# Reading a nanobody interface, side chain by side chain

A loop phenylalanine is the landmark of this site on an HD domain-containing protein from Ekhidna. Its ring meets both the framework of the starting nanobody and CDR3, the third binding loop. All structures and effects described here are computed predictions, untested in the lab.

Target: MDSSTIISRVKDYAIEVLSKKLPDNMTYHSINHTLDVVDSAEEIAAKQKIKGDDLEIIQIAAWFHDLGYAKGCENHEQNGANMAREFLSGLSYPPEKIEKIEGCIMATQIPQSPKNNLEKILCDADLMHLAHQDYFKKADLLHKEIETTKFCKIPENEWLRMNQEFLDKHCFFTEYARKNYEVAVKENLKKVRDRLKSWKKAKK

Starting nanobody: QLQLVESGGGLVQAGGSMRLSCAASGTDSPYIVGWHRQAPGKQRELVAKIGRSNIYYDDSVKGRFTISRDNTKNTVYLQMNSLKVEDTAVYYCAAFPNPYSTRDYWGQGTQVTVSS

Predicted starting complex, target first:
Amino acid sequence: MDSSTIISRVKDYAIEVLSKKLPDNMTYHSINHTLDVVDSAEEIAAKQKIKGDDLEIIQIAAWFHDLGYAKGCENHEQNGANMAREFLSGLSYPPEKIEKIEGCIMATQIPQSPKNNLEKILCDADLMHLAHQDYFKKADLLHKEIETTKFCKIPENEWLRMNQEFLDKHCFFTEYARKNYEVAVKENLKKVRDRLKSWKKAKK
Amino acid sequence: QLQLVESGGGLVQAGGSMRLSCAASGTDSPYIVGWHRQAPGKQRELVAKIGRSNIYYDDSVKGRFTISRDNTKNTVYLQMNSLKVEDTAVYYCAAFPNPYSTRDYWGQGTQVTVSS
């Protein structure tokens, strides 16, 4: 099975799961997030001259990385890796490549711990929105999702502080993302800090 | 991987005091830590939570319970004063370590029994 055929099969399967089997309250971890991660992973891979089997592995891992949310929030990375193994084994996909895909999916677990270049690419792609101009739109979607999936509600000022800490500590793993996107992350961090200052002034 | 261990529970007479501890290990200090309790036959309920600066108390414990944290020990405390029989429950520590955490982390619980 050539690369274009396996990718098409994977994409069709992933879209089916994300469109029909995700819980309705997954406002951030949605089909749009997976589409953005696939696009970001392909950008980083291209700029890092990743080709052939390695590119295919990254593309498949990106499509599968959040499918485990269809089975619940707990252990979604492991569930996604299991779904990838089941689907790909049914297509007689090589077990060695399946292991690499599973490794990439598992590496996205926070705190991220990539052990190789392919895993670093997917990890950076998964958090690329930290560098995007629509950062706050994405953060609002995640905030809404948390209100229905976690043990507590988080007031806006506490949410902003939590995101400030995360952005402040965040570093990309790939040389491409560090070189090209860390400034934009710092710009979004500045905007978060400005919103916190404005919130404190309005409260007084 | 983040792990939470509760301690400090036991038997206490009504009107007495007790301090619970929740020690976190495996990562840096979680952003939000909460104490929950579950009485027999009832649903688990949030009692108190603490972020970096924000604190919440359930109305049933305001003025009697105090949540605090010691970041040097990576530990959150629940000081419980003026205890009532109604405070009898298993007390659980829960943590939400960062905005992208895929799950809430829970301790195994510690029993608090308030006798009349």

Numbering runs sequentially along each chain, without an antibody scheme. Every mutation is in the binder, and each variant is built on and compared with the running best.

## Variant 1

Q: What does F to I at position 96 do?

A: Predicted affinity falls sharply. This CDR3 phenylalanine lies against target I146, K150, F151, I154 and M162. With isoleucine the binder cannot be placed reliably, suggesting that the starting design depends on the ring's reach.

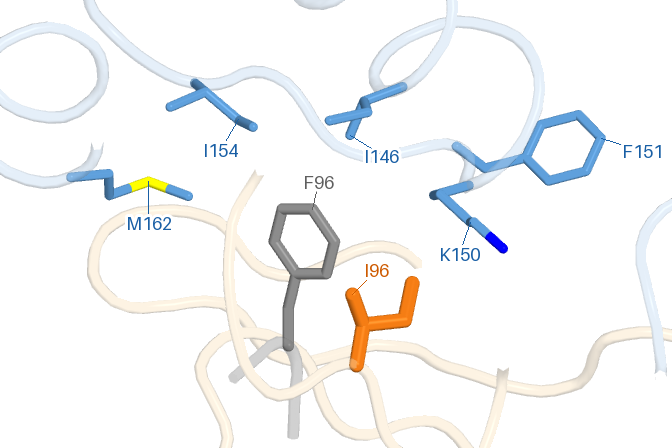
F to I at position 96, with the old side chain gray, the new one orange and target residues, including F151, blue. Dashes in these pictures mark polar contacts in a single prediction; the discussion ignores those that don't recur across predictions.

## Variant 2

Q: How does P to Y at position 99 fare?

A: It is predicted to weaken binding greatly. The CDR3 proline nestles among target W159, M162, N163 and F166. Tyrosine yields no dependable complex, perhaps because this spot needs proline's compact shape.

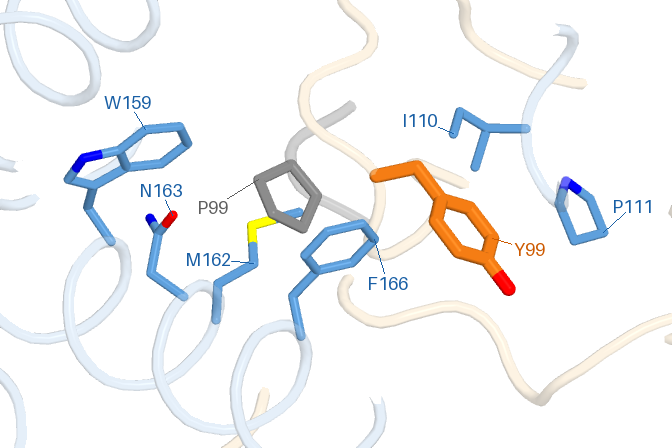
P to Y at position 99, overlaid on the earlier pose near target W159 and F166.

## Variant 3

Q: What about Y to S at position 31, in CDR1?

A: Predicted affinity is about unchanged, so tyrosine stays. Serine keeps target M162 but gives up E158, R161 and E165. Binder R52 and S53 gain backbone hydrogen bonds to target E158, which may compensate.

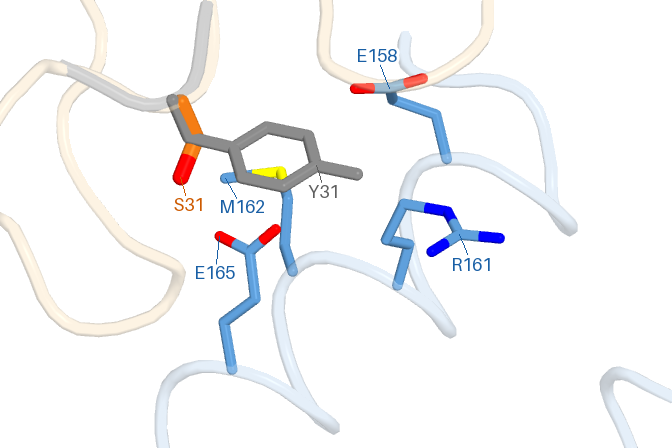
Y to S at position 31, beside target E158 and M162.

## Variant 4

Q: What follows from F to P at position 96?

A: Predicted affinity plunges. The ring's contacts around target F151 and I154 give way to an uncertain docking. Proline offers less nonpolar surface and may also distort CDR3.

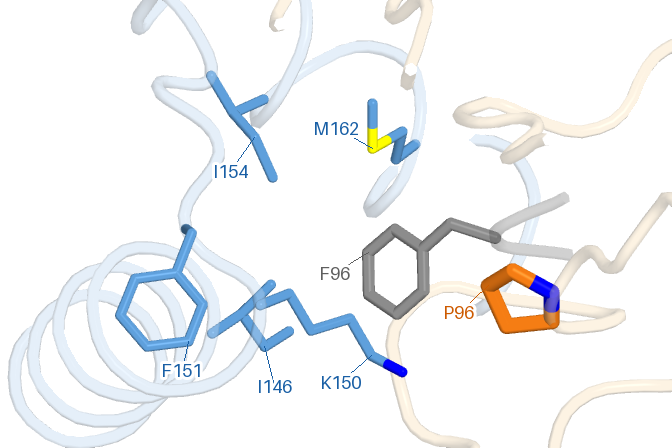
F to P at position 96, near target F151 and I154.

## Variant 5

Q: How do I to Y at position 32, G to R at position 51 and F to A at position 96 combine?

A: They are predicted to weaken binding severely, leaving no trustworthy placement. Originally, I32 in CDR1 meets target C152, I154 and E158, G51 in CDR2 grazes E158, and binder F96 covers a largely nonpolar patch. No single mutation can be blamed.

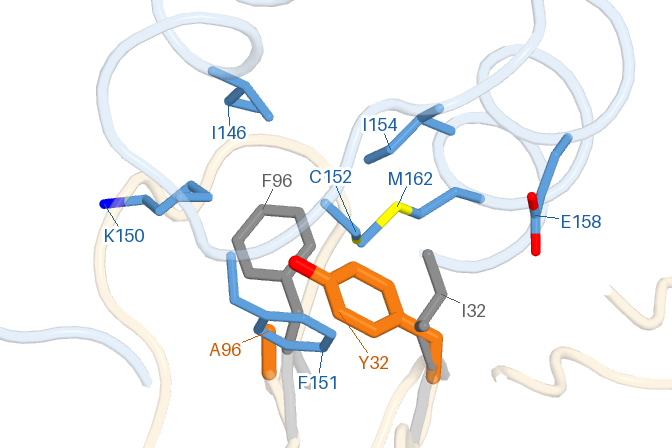
F to A at position 96 and I to Y at position 32, overlaid on the earlier pose near target F151 and I154.

## Variant 6

Q: What happens with S to F at position 101?

A: Predicted affinity falls steeply. The CDR3 serine only brushes target K150, yet phenylalanine leaves the binding mode unresolved. Lost contacts explain little, though the ring may be too bulky.

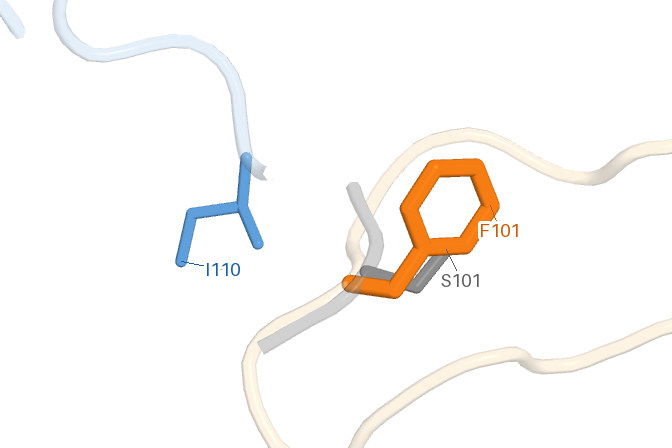
S to F at position 101, beside target I110.

## Variant 7

Q: And P to A at position 99?

A: Much weaker binding is predicted, with no settled complex. Since small alanine fares like large tyrosine, proline's rigidity or its fit against target W159 and F166 probably matters.

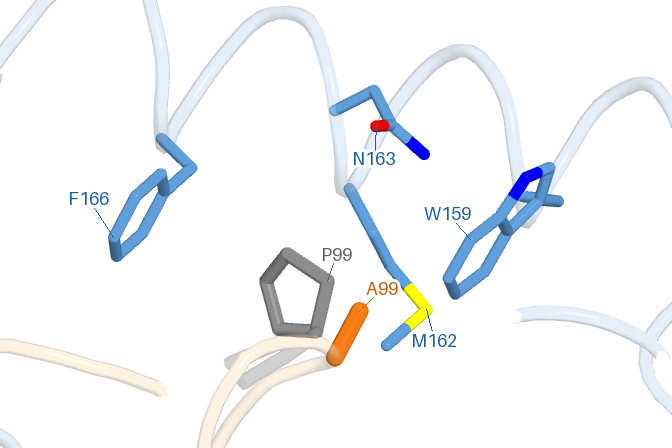
P to A at position 99, among target W159, M162 and F166.

## Variant 8

Q: What comes of S to N at position 53, P to M at position 97 and Y to W at position 100?

A: Predicted affinity drops heavily. Binder S53 and P97 contribute little contact, whereas Y100 meets target I110, L127, L130, L142 and F166 and hydrogen bonds to H129. The variant has no reliable placement. Losing that tyrosine is a plausible cause, but its effect is not isolated.

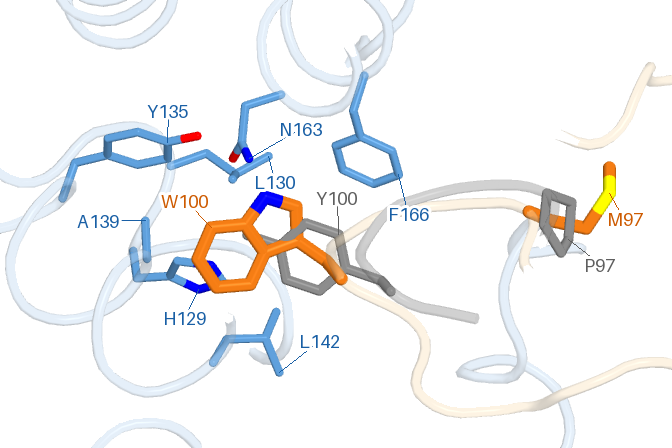
Y to W at position 100 and P to M at position 97, near target H129 and F166.

## Variant 9

Q: How does S to D at position 101 compare?

A: It is predicted to strengthen binding and joins the running best. Aspartate rests against target I110, where serine only skimmed K150. Binder T102 gains a hydrogen bond to target Y69 and binder D104 a salt bridge to target K150, while contacts with target N75 and H76 disappear. The benefit may come from CDR3 resettling.

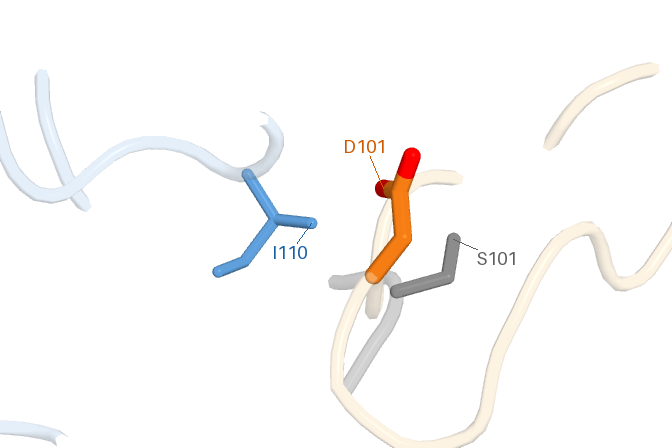
S to D at position 101, beside target I110.

## Variant 10

Q: With binder D101 present, what does Y to S at position 31 do?

A: Predicted affinity holds level, and tyrosine remains. Serine again retains only target M162, apparently offset by backbone hydrogen bonds from CDR2 to target E158.

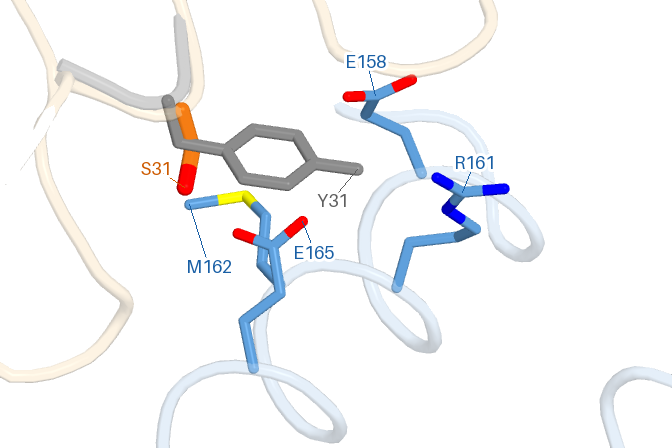
Y to S at position 31, near target E158 and M162.

## Variant 11

Q: How does F to I at position 96 fare in this background?

A: Predicted affinity rises, and isoleucine is carried forward. In the running best, the phenylalanine contacts only target K150, while isoleucine reaches F151 too. The mutation is the same as in variant 1, so binder D101 has probably changed which shape fits here.

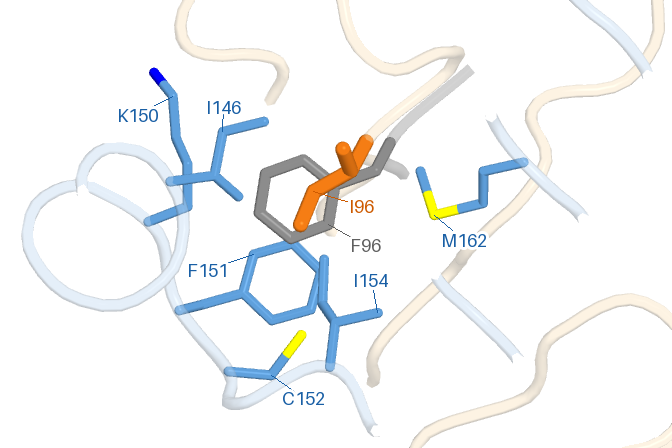
F to I at position 96, against target K150 and F151.

## Variant 12

Q: What is the effect of P to N at position 99?

A: Predicted affinity falls a long way. Asparagine keeps target W159 and M162 and hydrogen bonds to N163, but loses F166. The polar bond seems a poor substitute for proline's rigid, nonpolar ring.

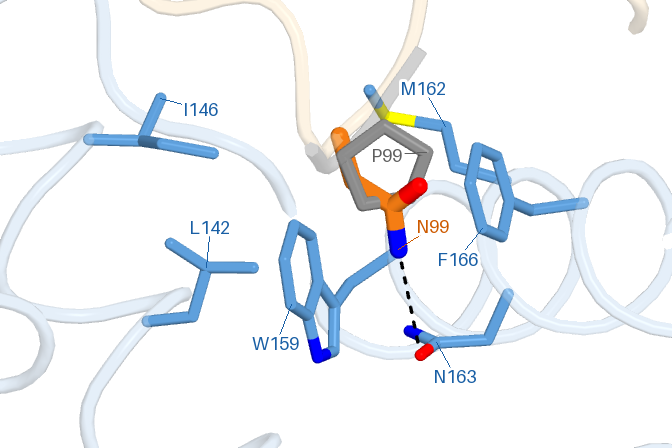
P to N at position 99, near target N163 and F166.

## Variant 13

Q: Alongside binder I96 and D101, what does Y to S at position 31 do?

A: It is predicted to strengthen binding and is kept. Serine again holds only target M162, while binder R52 and S53 form backbone hydrogen bonds to target E158. These contacts resemble the earlier neutral cases and do not clearly explain the difference.

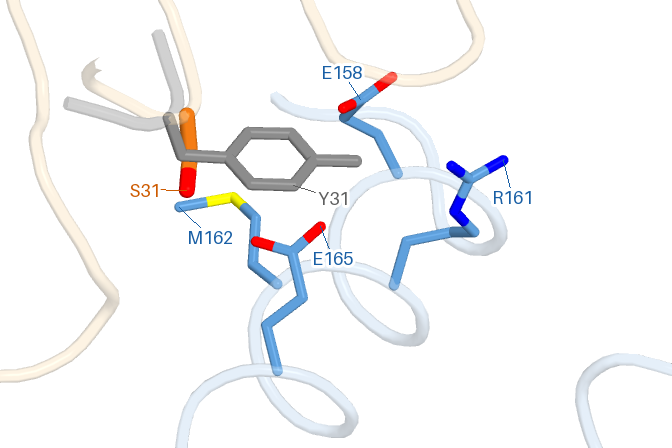
Y to S at position 31, with target E158, M162 and E165.

## Variant 14

Q: What about A to F at position 95, in CDR3?

A: Predicted affinity falls, so alanine stays. Either side chain makes only glancing contact with target F151. Other binder residues gain contacts with target C152 and Y69, leaving the decline unexplained.

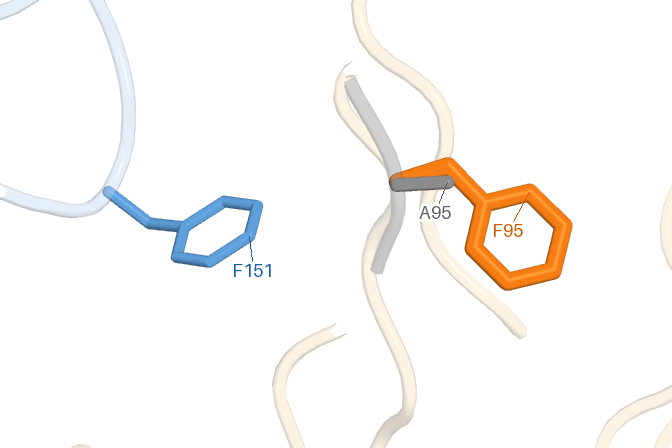
A to F at position 95, near target F151.

## Variant 15

Q: How do R to N at position 52, S to L at position 53 and D to N at position 104 combine?

A: Together they are predicted to strengthen binding, and all enter the running best. In CDR2, N52 replaces a salt bridge to target E165 with a hydrogen bond, and L53 adds packing against target N157 and R161. In CDR3, N104 gives up the salt bridge to target K150 but removes a negative charge beside target E74, keeping its backbone hydrogen bond there. Added packing and reduced repulsion could both help, though their shares are unknown.

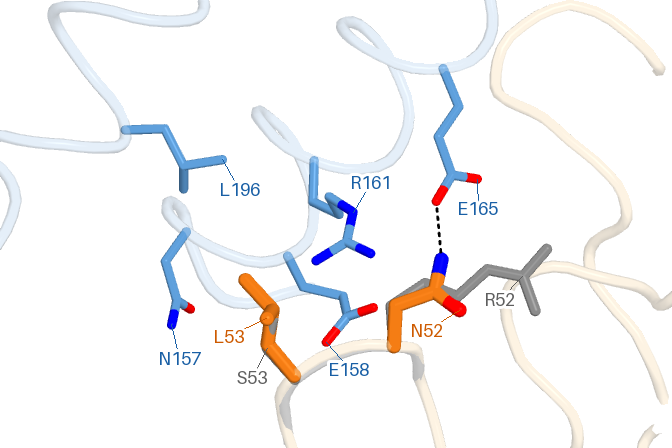
R to N at position 52 and S to L at position 53, near target N157, R161 and E165.

## Variant 16

Q: What does N to S at position 52 do?

A: Predicted affinity barely moves, and asparagine stays. Serine loses target R161 and E165 but preserves the backbone hydrogen bond to E158, suggesting that the side chain is secondary here.

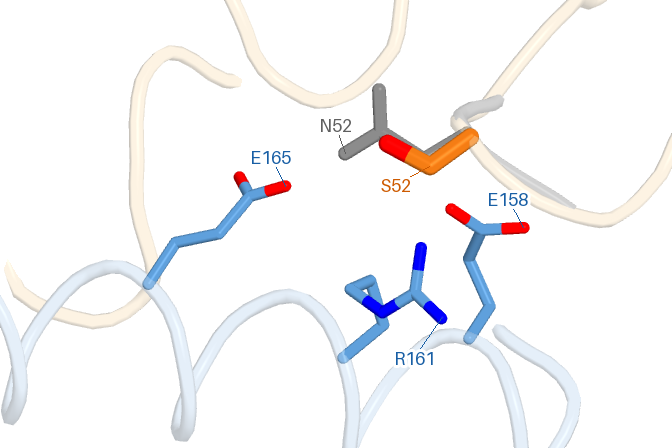
N to S at position 52, beside target E158, R161 and E165.

## Variant 17

Q: What follows from G to L at position 51?

A: It is predicted to weaken binding greatly, so glycine remains. Leucine presses against target E158, which glycine scarcely reaches, and binder I32 loses its own contact there. Despite new hydrogen bonds elsewhere, the side chain may crowd the interface or strain CDR2.

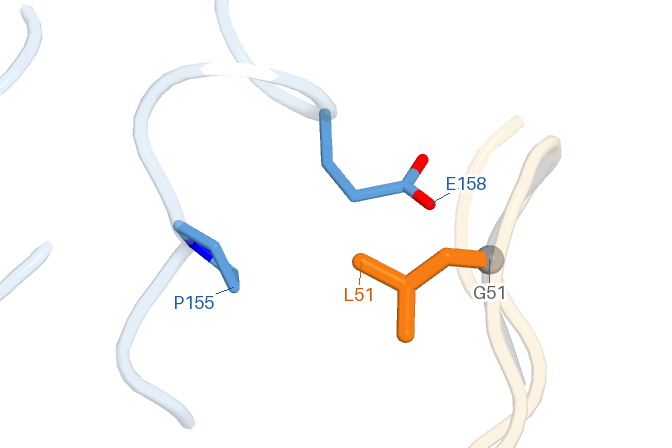
G to L at position 51, near target P155 and E158.

## What this target wants

Variant 15 is the overall best, with a confidently modelled interface and much stronger predicted binding than the start. Its mutations give it S31, N52, L53, I96, D101 and N104.

Final nanobody: QLQLVESGGGLVQAGGSMRLSCAASGTDSPSIVGWHRQAPGKQRELVAKIGNLNIYYDDSVKGRFTISRDNTKNTVYLQMNSLKVEDTAVYYCAAIPNPYDTRNYWGQGTQVTVSS

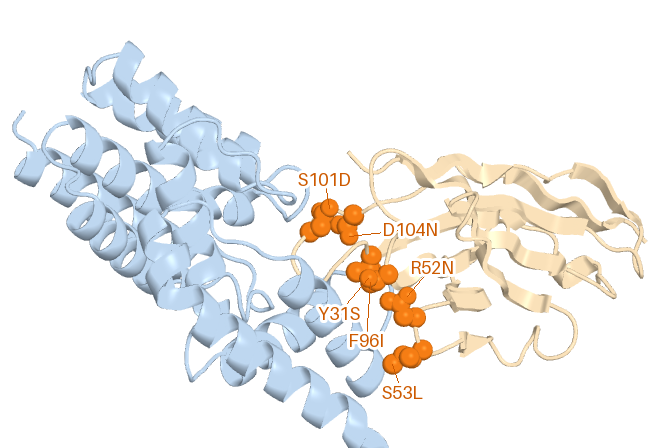
The final complex, with the target pale blue, the binder pale orange and side chains that differ from the start as orange spheres.

The predictions favor a nonpolar core built around CDR3. Binder P99 fits against target W159 and F166, and Y100 combines hydrophobic packing with a hydrogen bond to target H129. Binder I32, H36, L46, A94, I96 and W106 surround target F151. Position 96 prefers a substantial hydrophobic side chain whose shape depends on context: phenylalanine with binder S101, isoleucine with D101.

Around that core, the predictions favor backbone hydrogen bonds from CDR2 to target E158, serine at position 31 once I96 and D101 are present, and N52, L53 and N104 as a group. They argue against replacing binder P99, and against bulky side chains at positions 51, 95 and 101.